An arginine in a surface loop, directly after a pair of prolines, was the most distinctive residue of the site considered here. It belonged to a 2Fe-2S ferredoxin-type domain-containing protein from Myxococcota, and the binder was a nanobody (VHH). All structures were modelled, and every effect on binding described below came from a calculation on the interface, with no experiment behind it.

Target sequence: MPTVTFESADGSIKKTVDAPKGGSLADLCDDHEAPIPFSCRSASCATCHIEVLEGAEALLPPEDEELDVLEAIDAAPPRFRLACCAKMKAGAATVRVRAQNDY

Starting nanobody sequence: QVQLQESGGGLVQPGGSLRLSCIASGRTLDLVDMGWFRQVPGKERTFVSGIFWSDGSTYYVNSVKGRFTISRDRAKNTVYLQMNSLKPEDTAVYYCAAALRGESDDYWGQGTQVTVSS

Structure prediction before any mutation:
């Protein structure tokens, strides 16, 4: 079963969840109260900015809106993504991400 | 450690084409992603395009979509950037970058100059 580990910005909270079927990181965070902050949820802000610590290739490539926001904050994939945009590829993989912002 | 060597830069007229190459050596079995950034003097280095090493998935910033194509040759540990329909605003130093599994910092080449001018 693929898993995702979500870490808070200071590393004090870590939550590992089973990541089924190529799903959205935002939905996984909502379902499991993971420590990633969200605001717009539509790639119009950078609140959900995350560092990908492991498994960057297990996420679908970023789309245009995500790339625009990342560029605006001087970040670039594959190391940095927006959790509201990130979706897992189908298949088994381990992903670990850390929030770059606090609530 | 990974070492990156770029080539293929030069002077070209607007509407022209160039193909950049970047060869990786060293810990290439740990490659996660390779890609290209560019930098105009006085500005920060900005992302252009990337390719995931395992499955070849590609992605591009909007300003180059439809004009630039990133590709790879896994056997040669080489990434290419085919740049078509070049515009003066594409003028920059282009840097090859690589991400390795288990490392937080990216690796960089020395850069190759691309100049688009009539």
């Amino acid at each position: 079963m693929p898993t995702v580990t979500f870490e808070s910005a200071d590393g004090s909270i870590k939550k590992t969840v089973d990541a089924p079927k190529g799903g959205s990181l935002a939905d996984l965070c909502d379902d499991h109260e993971a420590p990633i902050p969200f605001s717009c949820r539509s790639a119009s802000c950078a609140t959900c900015h995350i560092e990908v610590l492991e498994g960057a290739e297990a996420l679908l490539p970023p789309e245009d809106e995500e790339l625009d926001v990342l560029e605006a904050i001087d970040a670039a994939p594959p190391r940095f993504r927006l959790a509201c945009c990130a979706k897992m590829k189908a298949g088994a993989a381990t992903v670990r991400v850390r929030a770059q912002n606090d609530y | 450690q990974v070492q990156l060597q770029e080539s293929g830069g030069g002077l070209v007229q607007p509407g022209g084409s160039l193909r950049l190459s970047c060869i990786a050596s060293g810990r290439t079995l740990d490659l996660v992603d390779m890609g290209w950034f560019r930098q105009v003097p006085g500005k920060e280095r900005t992302f252009v395009s990337g390719i995931f090493w395992s499955d070849g998935s590609t992605y591009y910033v909007n300003s180059v979509k439809g004009r630039f194509t990133i590709s790879r040759d896994r056997a040669k540990n080489t990434v290419y950037l085919q740049m078509n329909s070049l515009k003066p605003e594409d003028t920059a130093v282009y840097y090859c970058a690589a991400a390795l599994r288990g490392e937080s910092d990216d690796y960089w080449g020395q850069g190759t100059q691309v100049t688009v001018s009539s």

Residues were numbered sequentially along each chain, without an antibody numbering scheme. In the starting model, the target's Arg79 formed a salt bridge with Asp105 and a backbone hydrogen bond with Ser104, both in the nanobody's CDR3. The target's Pro61, Pro62, Pro77 and Pro78 offered nonpolar surface, much of it met by Phe52 and Tyr59 of CDR2. CDR1 rested against Glu57 and Pro78 of the target, while framework residues reached its Asp64, Leu67, Asp68 and Ala76. Each variant was made from, and compared with, the best design up to that point, called the parent sequence.

The double replacement E103D+S104T made predicted binding stronger. Both positions lay in CDR3. Position 103 had no persistent contact with the target as either glutamate or the shorter aspartate, and Thr104 kept the backbone hydrogen bond to the target's Arg79 that Ser104 had made. The visible change came further along the loop, where the salt bridge to Arg79 passed from the nanobody's Asp105 to Asp106. A shorter acid and a β-branched threonine may have altered how the loop presented its carboxylates, but their contributions could not be separated. Both were carried into the parent sequence.

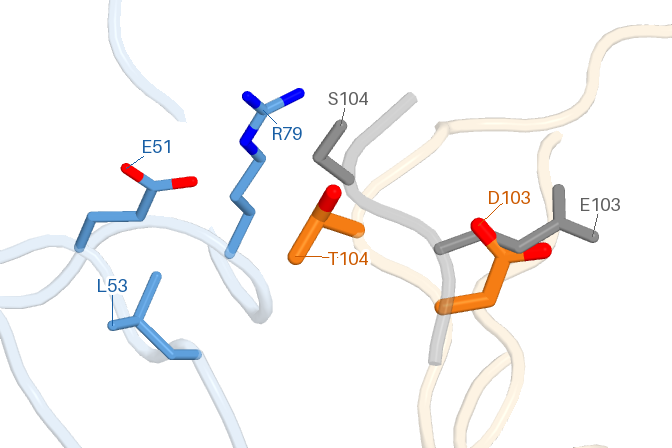
E103D+S104T near the target's Glu51, Leu53 and Arg79, with old side chains in gray, new ones in orange and target residues in blue. These views use one predicted model apiece and draw its polar contacts as dashes; the text goes by what most predictions agree on, which may be fewer bonds.

V32I+D33T, in CDR1, scored far below the parent sequence. Val32 had rested against the target's Glu57, and Asp33 against its Pro78. The variant could not be placed on the target with confidence, so its contacts were unknown. Isoleucine added a carbon at one position, while threonine removed a charge and introduced a branch at the next. Either might have disturbed the fit of the loop, and neither was kept.

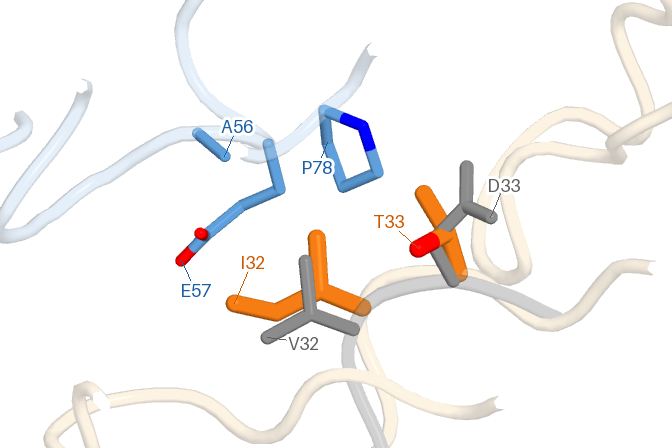
V32I+D33T beside Ala56, Glu57 and Pro78 of the target.

With D55E, predicted binding was weaker. Asp55 of CDR2 had formed a salt bridge with Lys89, in a loop of the target. Glutamate preserved the negative charge but carried it one methylene farther from the backbone, and the model no longer settled on a reliable binding mode. The result suggested that charge alone was insufficient here, and that the reach of aspartate or its effect on the CDR2 turn also mattered.

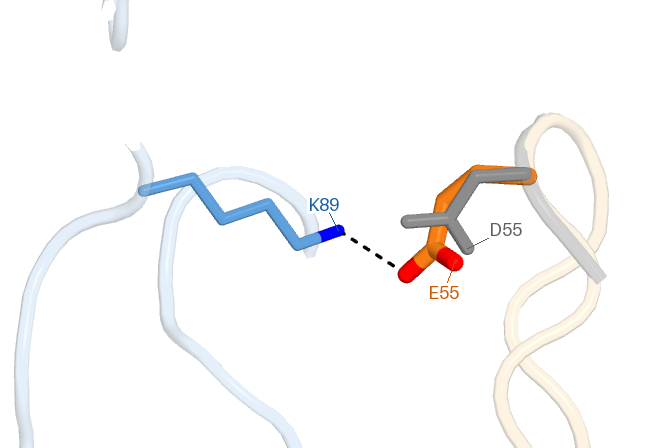
D55E and the target's Lys89.

A99M was computed to be favorable. Ala99, near the start of CDR3, had only grazed the target's Pro78, whereas methionine lay against Ala56, Pro78 and Arg79. Its long, flexible, nonpolar side chain was suited to a surface made of a methyl group, a proline ring and the aliphatic stem of an arginine, and it probably filled space that alanine had left open. The backbone hydrogen bond to Arg79 also moved from the nanobody's Thr104 to Asp103. Met99 became part of the parent sequence.

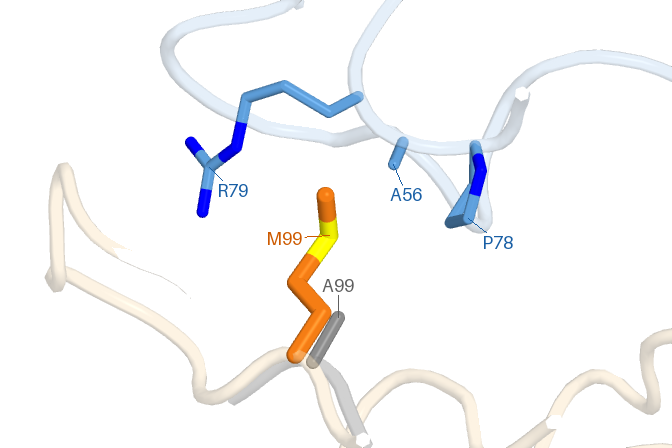
A99M with the target's Ala56, Pro78 and Arg79.

The CDR2 replacement S54L left predicted binding essentially unchanged. Neither serine nor leucine maintained a contact with the target. A larger hydrophobic side chain generally helps when it has a surface to bury itself against, and this one apparently found none. Ser54 was retained.

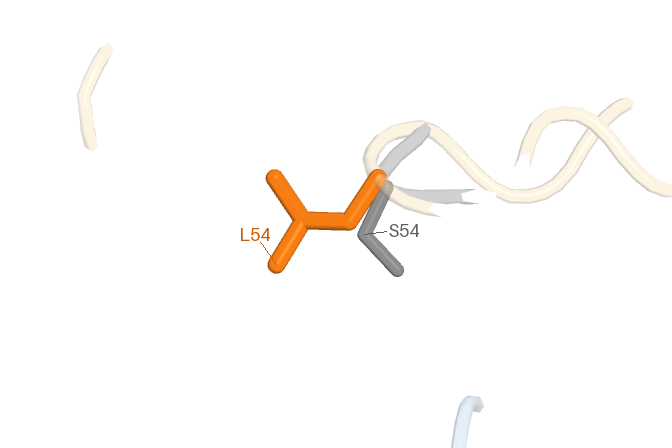
S54L, with no target residue close enough to be drawn.

D105L scored about level with the parent sequence. Having given up its salt bridge earlier, Asp105 of CDR3 was only in glancing contact with the target's Arg79, and leucine did no more. Elsewhere, the framework's Glu44 lost its contact with the target's Asp74, ending a close approach of like charges, but no net benefit followed. The charge at position 105 seemed dispensable, although the replacement was not adopted.

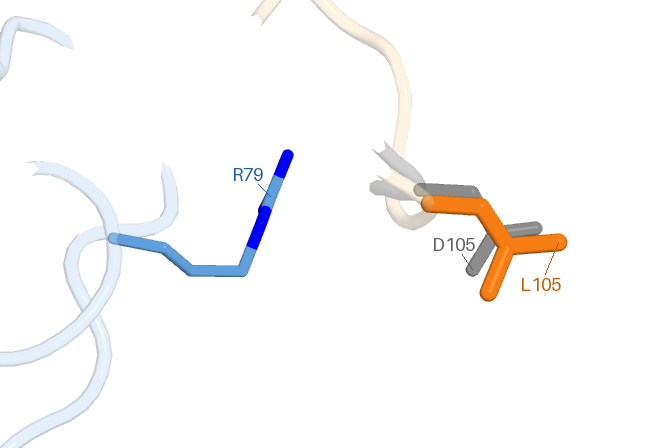
D105L next to Arg79 of the target.

D105V, at the same position, was superior by the score. Valine brushed Arg79 as lightly as aspartate had, so the contacts did not explain the gain. Nor could removal of the charge readily account for it, since leucine had removed the charge too. One possibility was that the compact, β-branched valine steadied the CDR3 backbone beside Asp106. Val105 entered the parent sequence, joining Asp103, Thr104 and Met99.

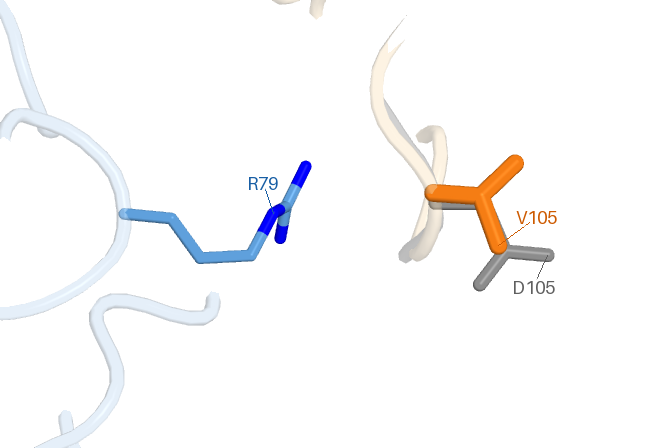
D105V next to Arg79 of the target.

Predicted binding weakened with T104W. In the parent sequence, Thr104 of CDR3 made only marginal contact with the target's Glu51 and Arg79. Tryptophan lay against the target's Leu53, and the position regained a backbone hydrogen bond to Arg79. These additions looked helpful and did not account for the outcome. The bulky indole may have carried a cost in loop conformation that outweighed them, and threonine stayed.

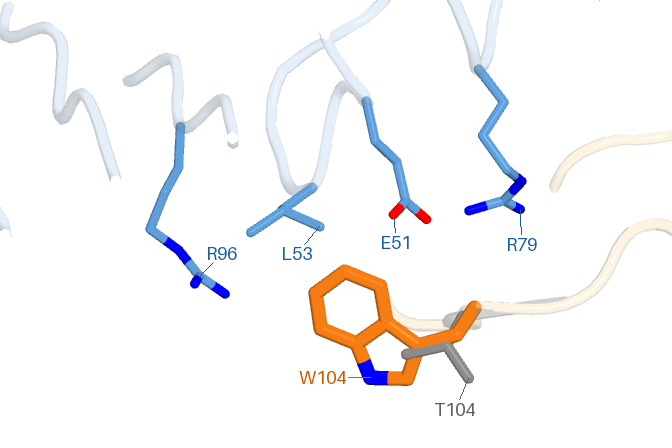
T104W among the target's Glu51, Leu53, Arg79 and Arg96.

V32E was computed to be strongly unfavorable. It put a carboxylate where the small nonpolar Val32 of CDR1 had leaned on Glu57, a helix residue of the target, and no dependable model of the complex emerged. Repulsion between the two glutamates was plausible. The earlier variant containing an uncharged isoleucine here had also fared badly, however, so a close steric fit might have mattered as well, though that variant had carried a second replacement.

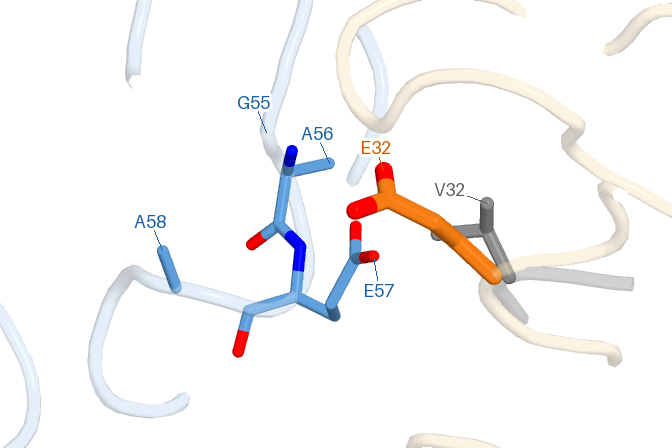
V32E laid onto the earlier design's pose, with Gly55, Ala56, Glu57 and Ala58 of the target.

The combination V32N+T104Y was greatly inferior by the score. Asparagine replaced the valine that touched the target's Glu57 with a polar amide, and tyrosine put an aromatic ring in place of the threonine that skirted Glu51 and Arg79. The nanobody's position on the target became uncertain. The loss could not be assigned to either replacement, although it agreed with the separate results for glutamate at position 32 and tryptophan at position 104.

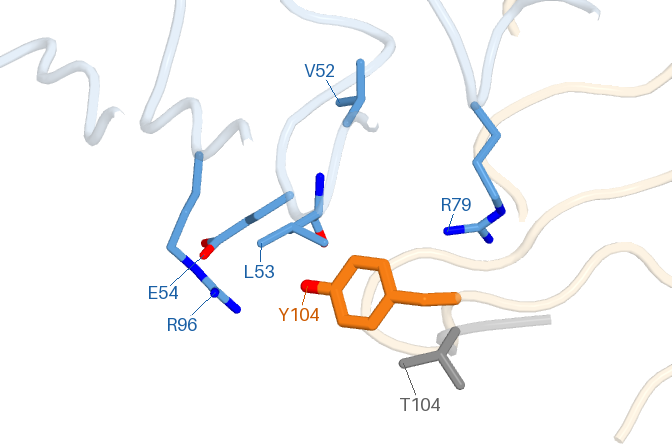
The T104Y replacement of this variant laid onto the earlier design's pose, with the target's Val52, Leu53, Glu54, Arg79 and Arg96.

D106E scored below the parent sequence. Asp106 of CDR3 had both lain against the target's Arg79 and formed a salt bridge with it. Glutamate kept the contact but lost the bridge, despite having the same charge. The nanobody's Asp103 also lost its backbone hydrogen bond to Arg79, and Met99 withdrew from the target's Ala56. New contacts did not compensate: Thr104 touched the target's Leu53 and took over the backbone hydrogen bond, and the framework's Phe47 met the target's Ala76. The extra methylene seemed to put the carboxylate out of register with the guanidinium group.

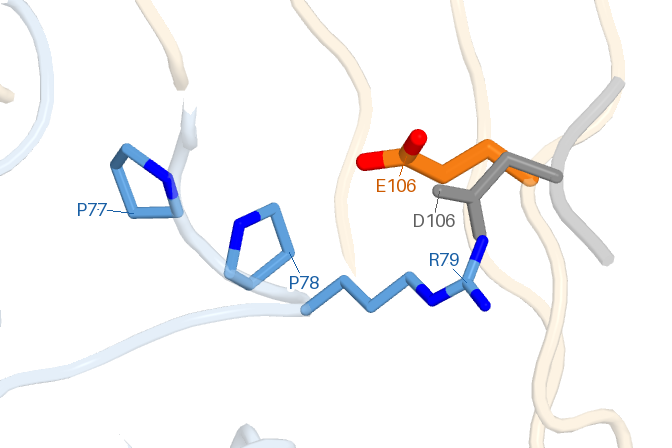
D106E with Pro77, Pro78 and Arg79 of the target.

Proline at this position, D106P, also gave weaker predicted binding. It had no charge to offer Arg79 and made no lasting contact with the target. As with glutamate, Met99 lost its contact with Ala56 and Asp103 its hydrogen bond to Arg79. In the framework, Phe47 gained contact with the target's Ala76, Asn62 a hydrogen bond to Asp68, and Lys65 contact with Asp64. The recurrence of the same losses suggested that Asp106 helped to hold the surrounding CDR3 against the target.

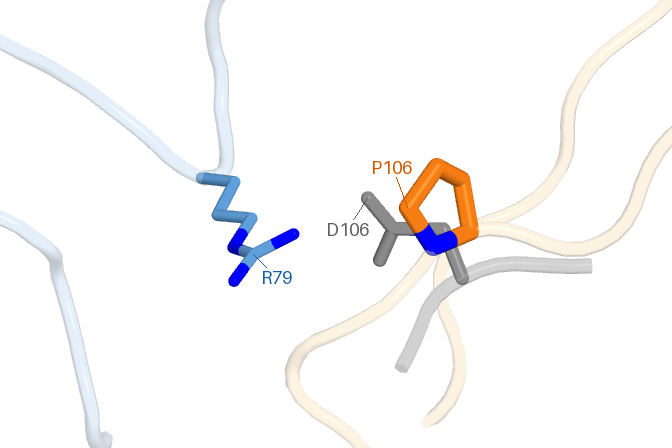
D106P and the target's Arg79.

For D106L, the computed effect was very unfavorable. Leucine branched at the same carbon as aspartate but could not form a salt bridge with Arg79, and the variant had no well-defined placement on the target. Why it fared worse than proline was unclear. Taken together, the replacements at position 106 pointed to a need for both negative charge and short reach, and Asp106 remained.

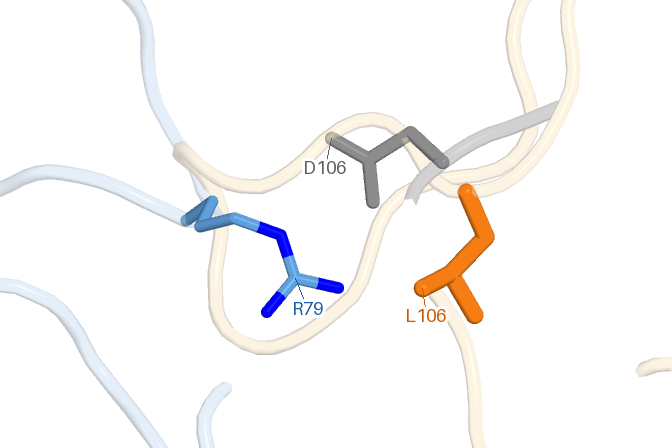
D106L laid onto the earlier design's pose, beside the target's Arg79.

D33P made predicted binding much weaker. Proline preserved the contact that Asp33 of CDR1 had made with the target's Pro78, and the changes appeared elsewhere. In CDR2, Trp53 and Ser54 gained hydrogen bonds to the target's Glu57, but in CDR3, Arg101 lost a salt bridge with that glutamate and Asp106 no longer packed against Arg79. Proline restricts the backbone and lacks an amide hydrogen, so it may have shifted the neighboring loops. Loss of the aspartate side chain itself, shared with the earlier variant containing threonine, was another possible cause.

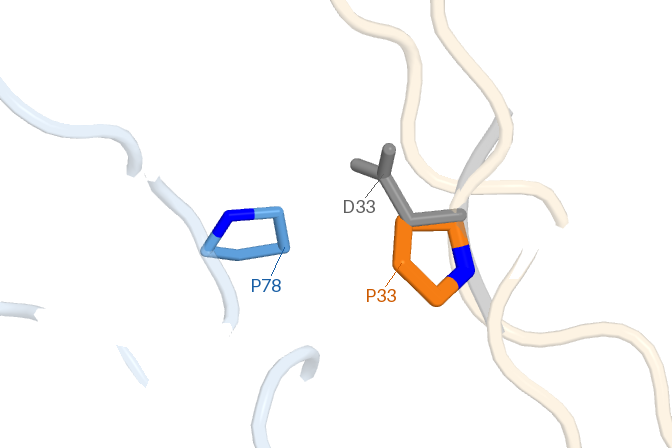
D33P against Pro78 of the target.

Y59K fell far below the parent sequence in score. Tyr59 of CDR2 had spanned the target's Pro61, Pro62 and Pro77, an arrangement that suited the tendency of aromatic faces to stack on proline rings. Lysine offered a flexible, charged chain in place of that flat surface, and the calculation found no convincing arrangement of the complex. Loss of the fit between tyrosine and the prolines was a likely explanation.

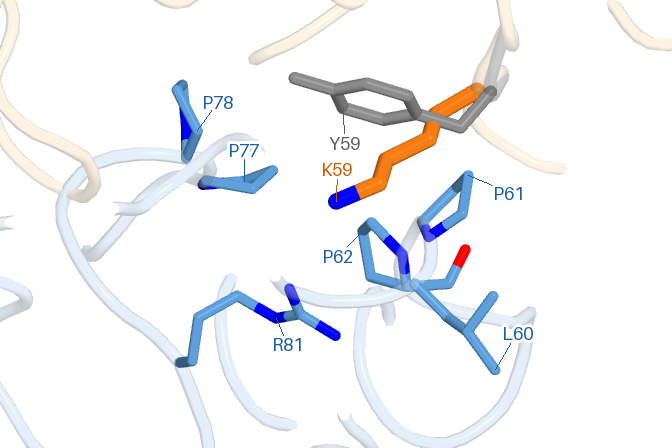
Y59K laid onto the earlier design's pose, with the target's Leu60, Pro61, Pro62, Pro77, Pro78 and Arg81.

The more conservative Y59F was likewise much inferior by the score. Phenylalanine kept the ring that had covered the prolines and lacked only the hydroxyl group, yet the binding mode was again unresolved. An aromatic ring alone was therefore not enough. Tyr59 had shown no hydrogen bond to the target, so its contacts left the apparent importance of the hydroxyl unexplained.

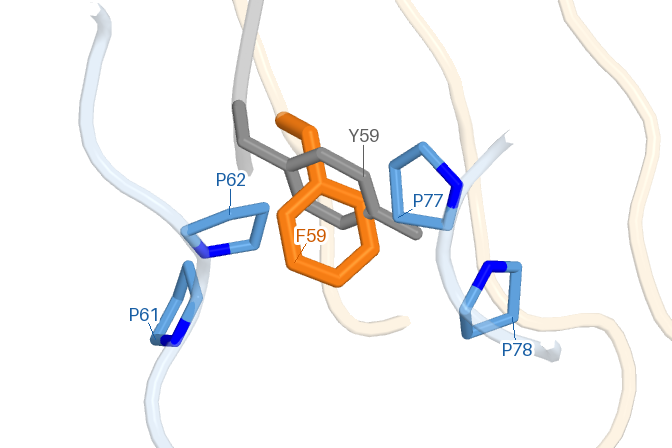
Y59F with Pro61, Pro62, Pro77 and Pro78 of the target.

When F52Y+Y59H was introduced into CDR2, predicted binding was far weaker. Phe52 had nestled against the target's Glu57, Pro61 and Pro78, adjoining the prolines covered by Tyr59. The variant added a hydroxyl to the first ring and replaced the second with a smaller, more polar imidazole, and it yielded no trustworthy complex. Given the other results at position 59, histidine alone might have caused the loss, so the effect of Tyr52 remained unknown.

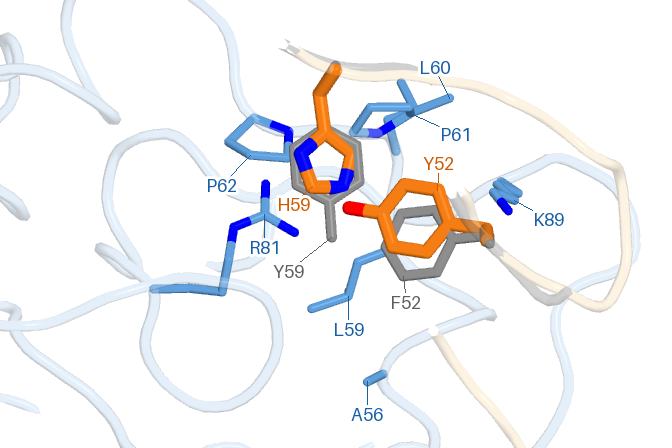
F52Y+Y59H laid onto the earlier design's pose, with the target's Ala56, Leu59, Leu60, Pro61, Pro62, Arg81 and Lys89.

F52L on its own scored well below the parent sequence, a large loss. Leucine kept the hydrophobic character of Phe52 but lacked the broad, flat face that had reached the target's Glu57, Pro61 and Pro78. No confident placement was obtained. The size and shape of the phenyl ring thus appeared to matter beyond its hydrophobicity, and Phe52 was kept.

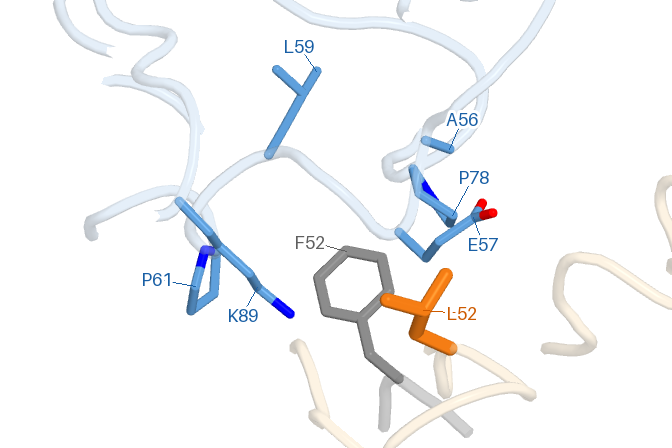
F52L with the target's Ala56, Glu57, Leu59, Pro61, Pro78 and Lys89.

The best design overall was the parent sequence carrying A99M+E103D+S104T+D105V, all in CDR3. Its predicted binding was far stronger than that of the starting nanobody, although the modelled interface was only moderately confident.

Final nanobody sequence: QVQLQESGGGLVQPGGSLRLSCIASGRTLDLVDMGWFRQVPGKERTFVSGIFWSDGSTYYVNSVKGRFTISRDRAKNTVYLQMNSLKPEDTAVYYCAAMLRGDTVDYWGQGTQVTVSS

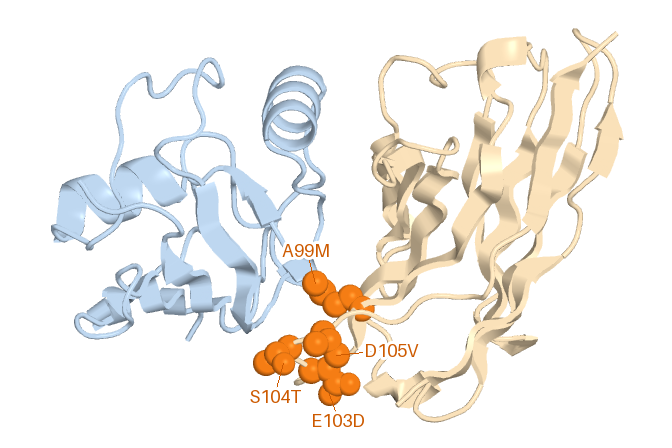
The whole final complex, with the target in pale blue, the nanobody in pale orange and the side chains that differ from the start as orange spheres.

For this target, the predictions favored a binder that covered the prolines with aromatic rings and met the basic residues with short acids. In the nanobody, this meant phenylalanine at 52 and specifically tyrosine at 59 over the prolines, aspartate at 106 for Arg79, and aspartate at 55 for Lys89. They also favored the long nonpolar reach of methionine at 99 across Ala56, Pro78 and Arg79, and the retention of Val32 and Asp33 in CDR1. Around this core, the nanobody's Arg101 and Lys65 paired with the target's Glu57 and Asp64, while Phe37 and Phe47 covered its Ala76, Leu67 and Pro77, though none of these was varied. Near Arg79, Asp103 with Thr104 and a compact valine at 105 were preferred, whereas leucine at 54 made little difference. The predictions disfavored lengthening either salt-bridging aspartate, removing the charge at 106, and placing an acid at 32, proline at 33 or a bulky ring at 104. They also argued against the replacements tried at the two CDR2 aromatics, even one as small as the removal of a hydroxyl.